Q: The target is the putative pre-16S rRNA nuclease from the Rickettsiales endosymbiont of Stachyamoeba lipophora.

Target sequence: MSLRIIVIYQDLENFKKLISLGPLIGLDIGKKKIGISISNKDLNLASPLEVIDATDLDSLHVIIQAYQPTGMIVGWPVSLDNQETEGCKFIMKVVEKINLHLNLPCFLFDERFTSKIANNFLMEFDFSRKKRHARDDKIAANILLSNFLDFFHNSV

Starting minibinder: MPEKFEKKMQKAAEAVEERISADMTKEELKKVFQEVMDEFEKENDEEEDEDIILIKKIQGYHLAKRIWRKKKREKKRKKKKKKGKKQ

Folding the sequences together gives this model.
């Protein structure tokens, strides 16, 4: 099958033209599991939602039907020298499967600094809890989406 | 879960909005945000997942910055209005 209907973006300004309001769905796509987060309609808050088996895209489509997102934010694991990794190729295949019968805009968001942002935040604010990298995939998806929302609002 | 999470974050945003002004520096904003989050942590003495606490704090700060930036824009707009209506 050579014909595909996929709307994939890495440029925020073009993605913004397609998005008037949310919610946006955040996806942390791994080989075994997909972490899912959801934003509110006004695009100012992301909530952790669910973790599904990576092969269970039917459950993802049920979630998409329930929340009616206007776009997807997908983690994009480029290397430090900006080369696409084997993870990027895998994620593209999954995104294509998700969008086989959808025209849901998809923004590929750089994941390289998610853990660094969380660690720097904890150090800067002297919170009393022990430091921890997020290990739950829905928490990782939420951090990804919340960082995207901050990026979205700061670039305006 | 999204409804409960959103309600708690809205309460934190309201507390921050009451305490910040357009004239604050970023460092002053950080101090106000820290105070609000410490107060919410003390009021909620139930044990929470450390990952949930982390995302509340990261997103709370994103919201605080947005509120602060909005107040700066509103102050600039009011200044332009007053200069245009010379008495």
């Amino acid at each position: 099958m050579s014909l595909r209907i996929i709307v994939i973006y890495q440029d925020l300004e073009n993605f913004k033209k397609l998005i008037s309001l949310g919610p946006l769905i955040g996806l942390d796509i791994g080989k075994k599991k997909i972490g899912i987060s959801i934003s509110n309609k006004d695009l100012n808050l992301a909530s952790p939602l669910e973790v599904i088996d990576a092969t269970d895209l039917d459950s993802l489509h049920v979630i998409i039907q329930a929340y009616q997102p206007t776009g997807m934010i997908v983690g994009w694991p480029v290397s430090l020298d900006n080369q696409e990794t084997e993870g990027c190729k895998f994620i593209m295949k999954v995104v294509e499967k998700i969008n086989l019968h959808l025209n849901l805009p998809c923004f590929l968001f750089d994941e390289r600094f998610t853990s660094k942002i969380a660690n720097n935040f904890l150090m800067e604010f002297d919170f009393s809890r022990k430091k921890r990298h997020a290990r739950d995939d829905k928490i990782a998806a939420n951090i990804l989406l919340s960082n995207f929302l901050d990026f979205f609002h700061n670039s305006v | 879960m999204p409804e409960k999470f959103e309600k708690k974050m809205q309460k934190a945003a309201e507390a921050v909005e009451e305490r910040i002004s357009a004239d604050m520096t970023k460092e002053e904003l950080k101090k106000v945000f820290q105070e609000v989050m410490d107060e919410f942590e003390k009021e909620n003495d139930e044990e929470e997942d450390e990952d949930i606490i982390l995302i509340k704090k990261i997103q709370g700060y994103h919201l605080a910055k947005r509120i602060w930036r909005k107040k700066k824009r509103e102050k600039k707009r009011k200044k332009k209005k007053k200069k245009g209506k010379k008495q």

A: The structures and binding effects are predictions, not measurements, and may be mistaken.

Q: How does binding fare with the binder replacements F5V+K57F+I58L+Y61A?

A: Predicted binding is greatly impaired. In the starting design, binder F5 rests against target L45 and S47, while binder K57, I58 and Y61, on helix 3, gather around target F121. The variant has no reliable pose, so lost packing is only a plausible cause, and no single replacement can be blamed.

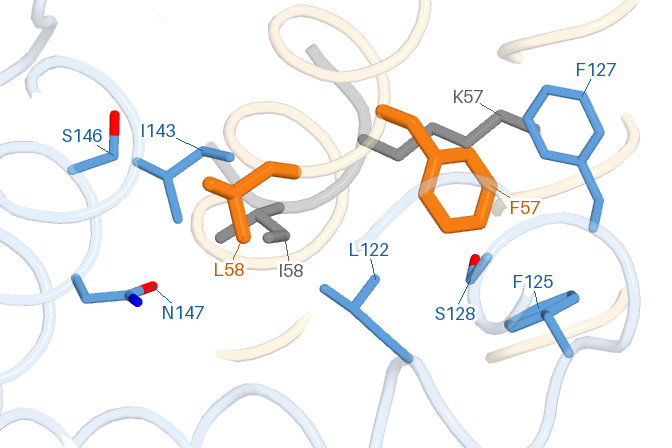
I58L and K57F near target L122, F125 and F127, with old side chains gray, new ones orange and target residues blue. The close-ups each come from a single predicted structure, whose polar contacts are dashed; the text follows the consensus of the predictions, so the two can differ.

Q: Does Q59H gain or lose affinity compared with the running best?

A: It is predicted to lose a great deal. Binder Q59, on helix 3, touches target L45, A46 and S146 and hydrogen-bonds to the A46 backbone. A rigid ring may fit here less well than a flexible amide, though the variant cannot be placed with confidence.

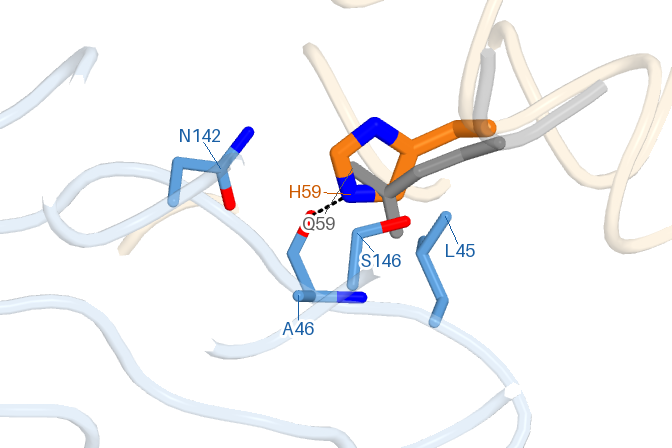
Q59H beside target L45, A46, N142 and S146.

Q: Does binding drop with P2Q?

A: No, it is expected to hold steady, and the starting design remains the running best. On helix 1, proline meets target I38, S47 and L49, whereas glutamine keeps only S47. Gains elsewhere, including a hydrogen bond from binder H62 to target N147, may offset the losses.

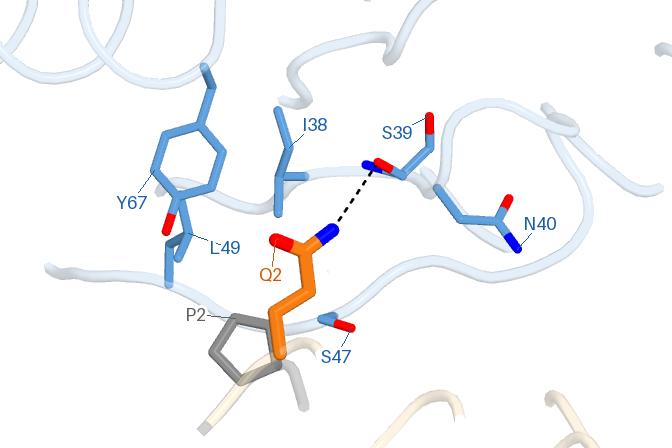
P2Q near target I38, S47 and L49.

Q: Does H62R weaken the interaction?

A: No, the modelled interaction tightens, and this becomes the running best. On helix 3, histidine simply leans on target D150. Arginine adds a salt bridge to it and hydrogen-bonds to target S146 and N147. Its reach and positive charge seem well suited to this polar, acidic patch.

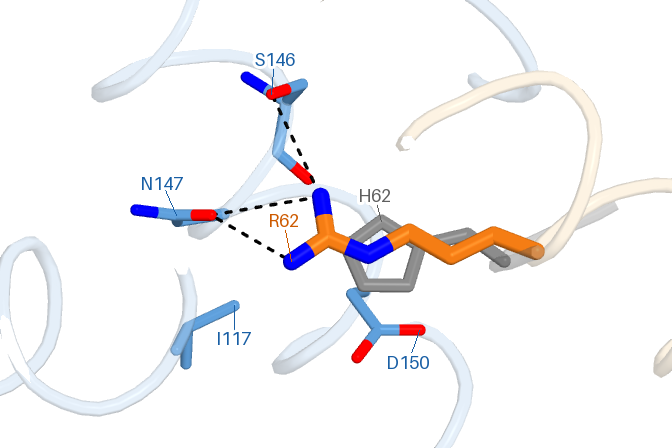
H62R with target S146, N147 and D150.

Q: With R62 in place, what is the outcome of I52T?

A: Predicted binding is impaired. Binder I52, on helix 3, lies against target I139, but the smaller, more polar threonine only grazes target K138. Giving up that hydrophobic contact probably accounts for the decline.

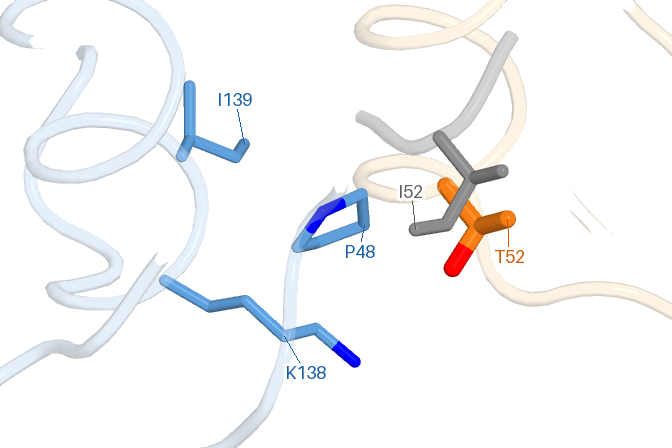
I52T near target P48, K138 and I139.

Q: Does E6F gain or lose affinity?

A: It gains predicted affinity and joins H62R in the running best. Glutamate on helix 1 touches only target L45, while phenylalanine also covers I38, S39, N40, A46 and S47. This partly hydrophobic surface appears to prefer a nonpolar side chain to a charge.

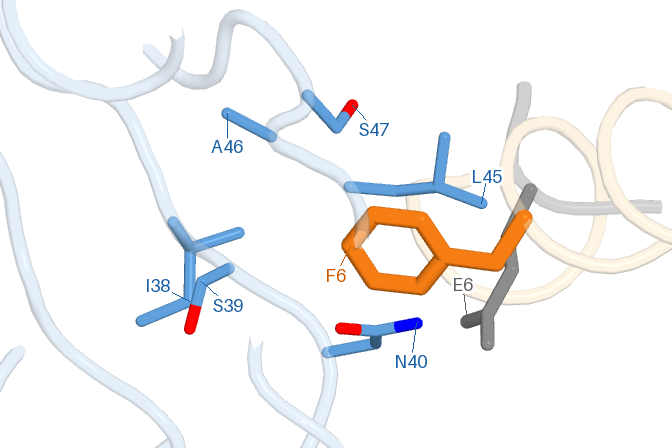
E6F among target I38, N40, L45 and S47.

Q: Judge K26P+K30E+Y61R+K65Y: does binding drop?

A: Yes, computed binding drops sharply. Binder K26 and K30, on helix 2, give up their salt bridges to target E124, and position 61 lets go of target F121 and F125. The new Y65 merely brushes target I117 and L122, and the pose shifts. Lost charge pairing and aromatic packing could both contribute.

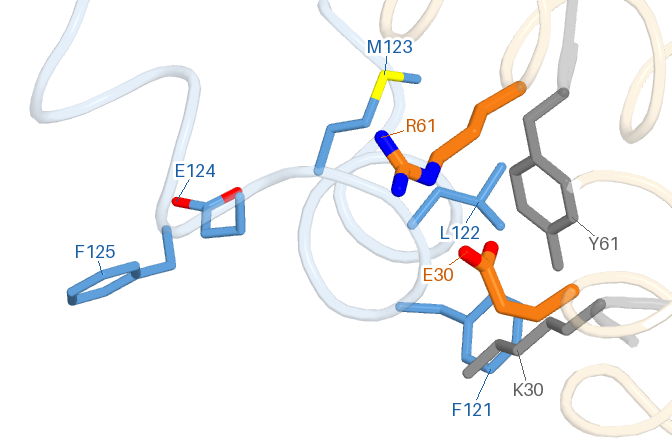
Y61R and K30E near target F121, E124 and F125.

Q: Does Y61F weaken the interaction?

A: No, the predicted interaction is essentially unaffected, and the running best keeps Y61. Either ring sits against target F121 and F125, suggesting that the hydroxyl adds little.

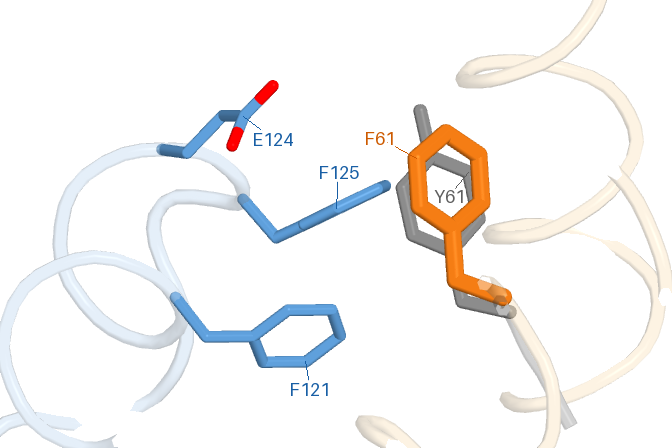
Y61F beside target F121, E124 and F125.

Q: How would you characterise binding with F6L?

A: Predicted binding is about unchanged, so F6 stays. Leucine loses target I38 and S39 but still covers N40, L45, A46 and S47. Hydrophobic bulk apparently suffices here without an aromatic ring.

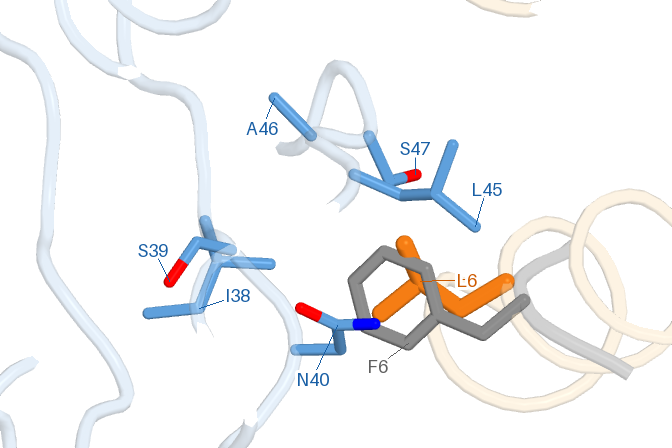
F6L among target I38, S39, L45 and A46.

Q: Does I52L+Q59V+R62D+R66Y gain or lose affinity?

A: It is expected to lose heavily. No dependable pose emerges, so any explanation is inference. Valine cannot reproduce binder Q59's side-chain hydrogen bonds to target A46 and N142, and aspartate at 62 would put a negative charge near target D150, where arginine makes a salt bridge. This step cannot separate the replacements' effects.

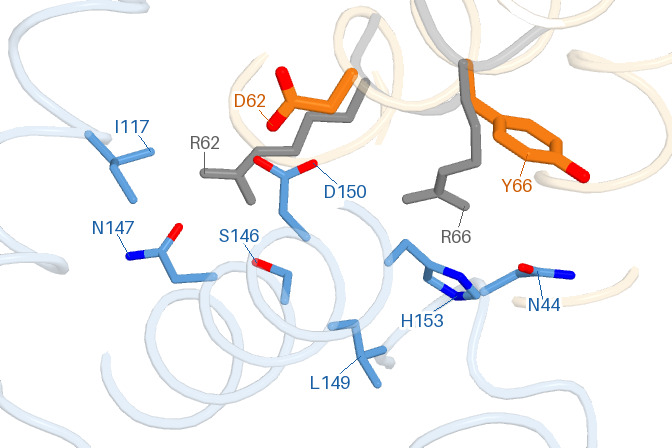
R66Y and R62D laid onto the earlier design's pose, near target N147, D150 and H153.

Q: Does binding drop with M9L+K57Y+I58L+Q59N?

A: No, predicted binding climbs, and all four enter the running best. Binder L9 keeps methionine's contact with target L45. On helix 3, Y57 reaches target F125 as well as F121 and F127, and L58 adds target I143 and S146. Binder N59 preserves the hydrogen bonds to target A46 and N142 and adds another to S146. Fuller packing and hydrogen bonding may outweigh the lost salt bridges to target E124, but no replacement earns the credit alone.

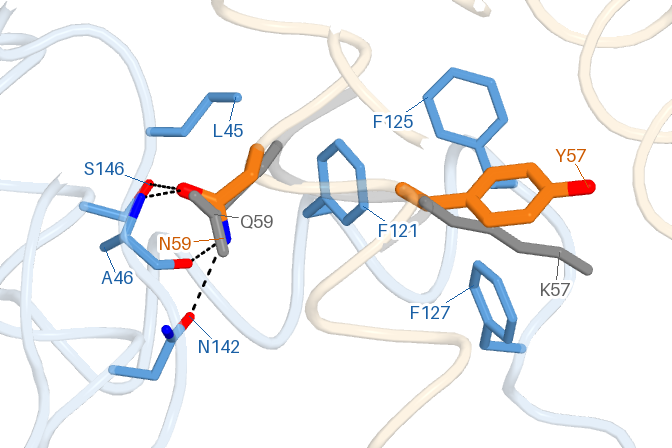
Q59N and K57Y with target A46, F121, F125, F127, N142 and S146.

Q: Does K26Y+I55L+N59S+R66N weaken the interaction?

A: Yes, the modelled interaction weakens greatly. Binder Y26 gains a hydrogen bond to target E124, and L55 keeps isoleucine's partners. However, serine at 59 loses the hydrogen bonds to target A46, N142 and S146, and asparagine at 66 loses target N44, D150 and H153. These shorter side chains are the likelier causes, though neither is tested alone.

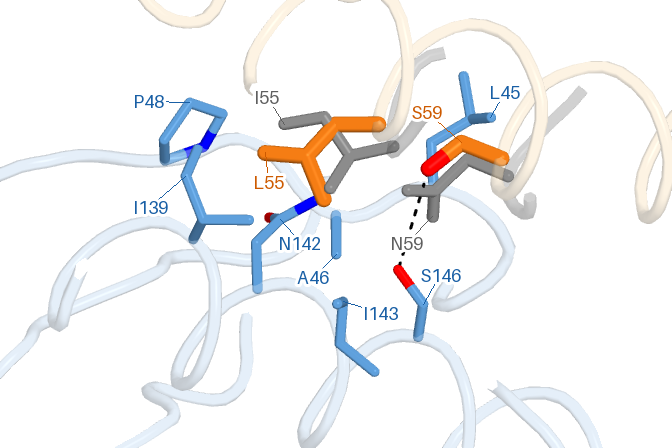
I55L and N59S near target A46, P48, I139 and N142.

Q: What happens to binding with I55Q?

A: It is predicted to be impaired. Isoleucine on helix 3 nestles against target P48, I139 and N142. Glutamine keeps I139 and hydrogen-bonds to N142, but leaves P48, while binder N59 loses its own bond to target N142. The new polar contact seems a poor trade.

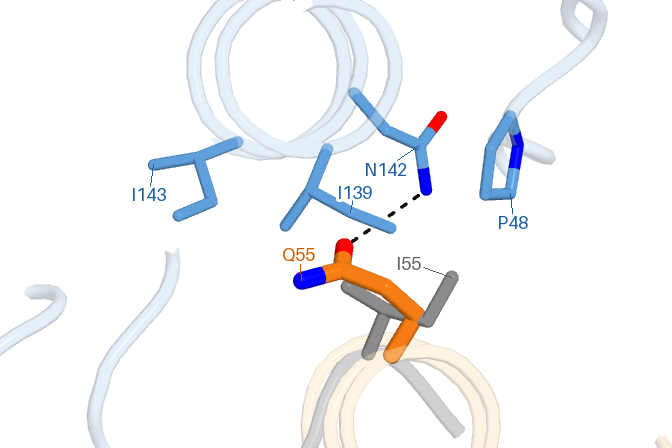
I55Q among target P48, I139, N142 and I143.

Q: Does F33D+I53L+L54V+R62K gain or lose affinity?

A: Its computed affinity falls steeply. Binder D33, on helix 2, scarcely reaches target F125, binder L53 loosens from target F127, and binder V54 trades target F121 for F127. Lysine at 62 keeps the salt bridge to target D150 but no longer hydrogen-bonds to S146. The cost may be shared between aromatic packing and polar contacts.

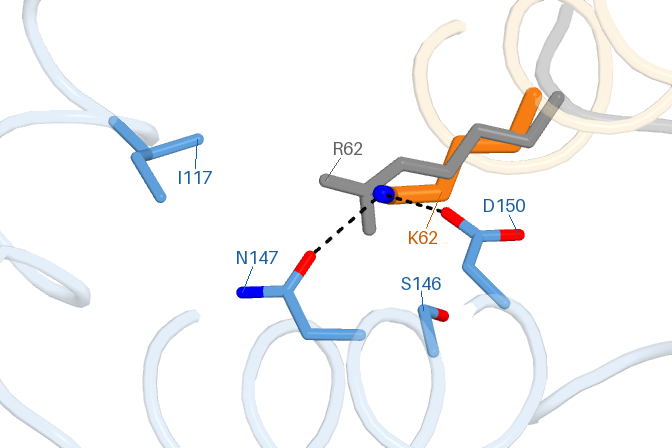
R62K beside target S146, N147 and D150.

Q: Judge F6Y+E50T+N59S+R69K: does binding drop?

A: Yes, predicted binding drops a long way. Binder Y6 adds hydrogen bonds to the target backbone at I38, S39 and N40, and position 50 stays peripheral. Binder S59 again loses the amide's hydrogen bonds, and K69 loses arginine's bond to target N154. The recurrence of N59S in a large decline makes it a suspect, without isolating it.

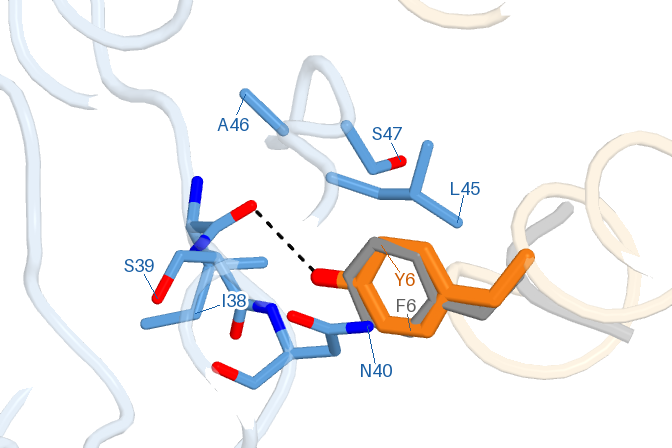
F6Y with target I38, S39, N40 and L45.

Q: Which design comes out best overall?

A: The one carrying E6F+M9L+K57Y+I58L+Q59N+H62R, which has a confidently modelled interface and is predicted to bind far better than the start.

Its sequence: MPEKFFKKLQKAAEAVEERISADMTKEELKKVFQEVMDEFEKENDEEEDEDIILIKYLNGYRLAKRIWRKKKREKKRKKKKKKGKKQ

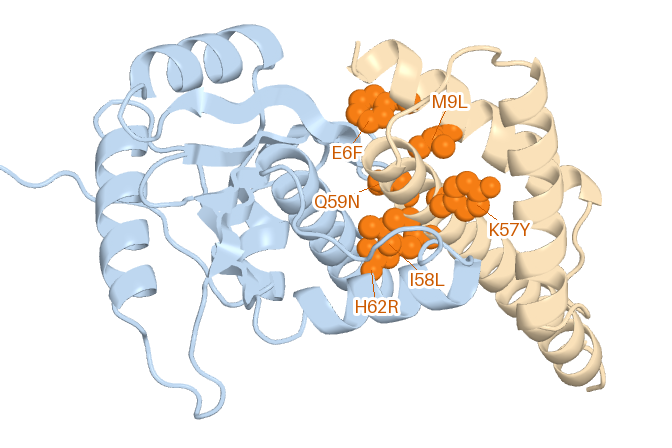
The whole final complex, with the target pale blue, the binder pale orange and side chains that differ from the start as orange spheres.

Q: What does this target want from a binder?

A: The predictions favor an interface carried by helix 3, with support from helices 1 and 2. Single replacements give the clearest guidance. Binder position 6 does well with phenylalanine or leucine over target L45, A46 and S47. Position 62 favors arginine facing target S146, N147 and D150. At 52 and 55, near target I139, isoleucine beats the polar alternatives tried. Position 59 appears to want an amide, glutamine or asparagine, that can hydrogen-bond to the target's A46 backbone.

Combined steps suggest, less firmly, covering target F121, F125 and F127 with rings at binder 33, 57 and 61 and aliphatic side chains at 53, 54 and 58, while keeping arginines at 66 and 69.

The predictions disfavor histidine at 59 and, with less certainty, serine or valine there, a negative charge facing target D150, and charged residues in place of the binder's rings at 33 and 61.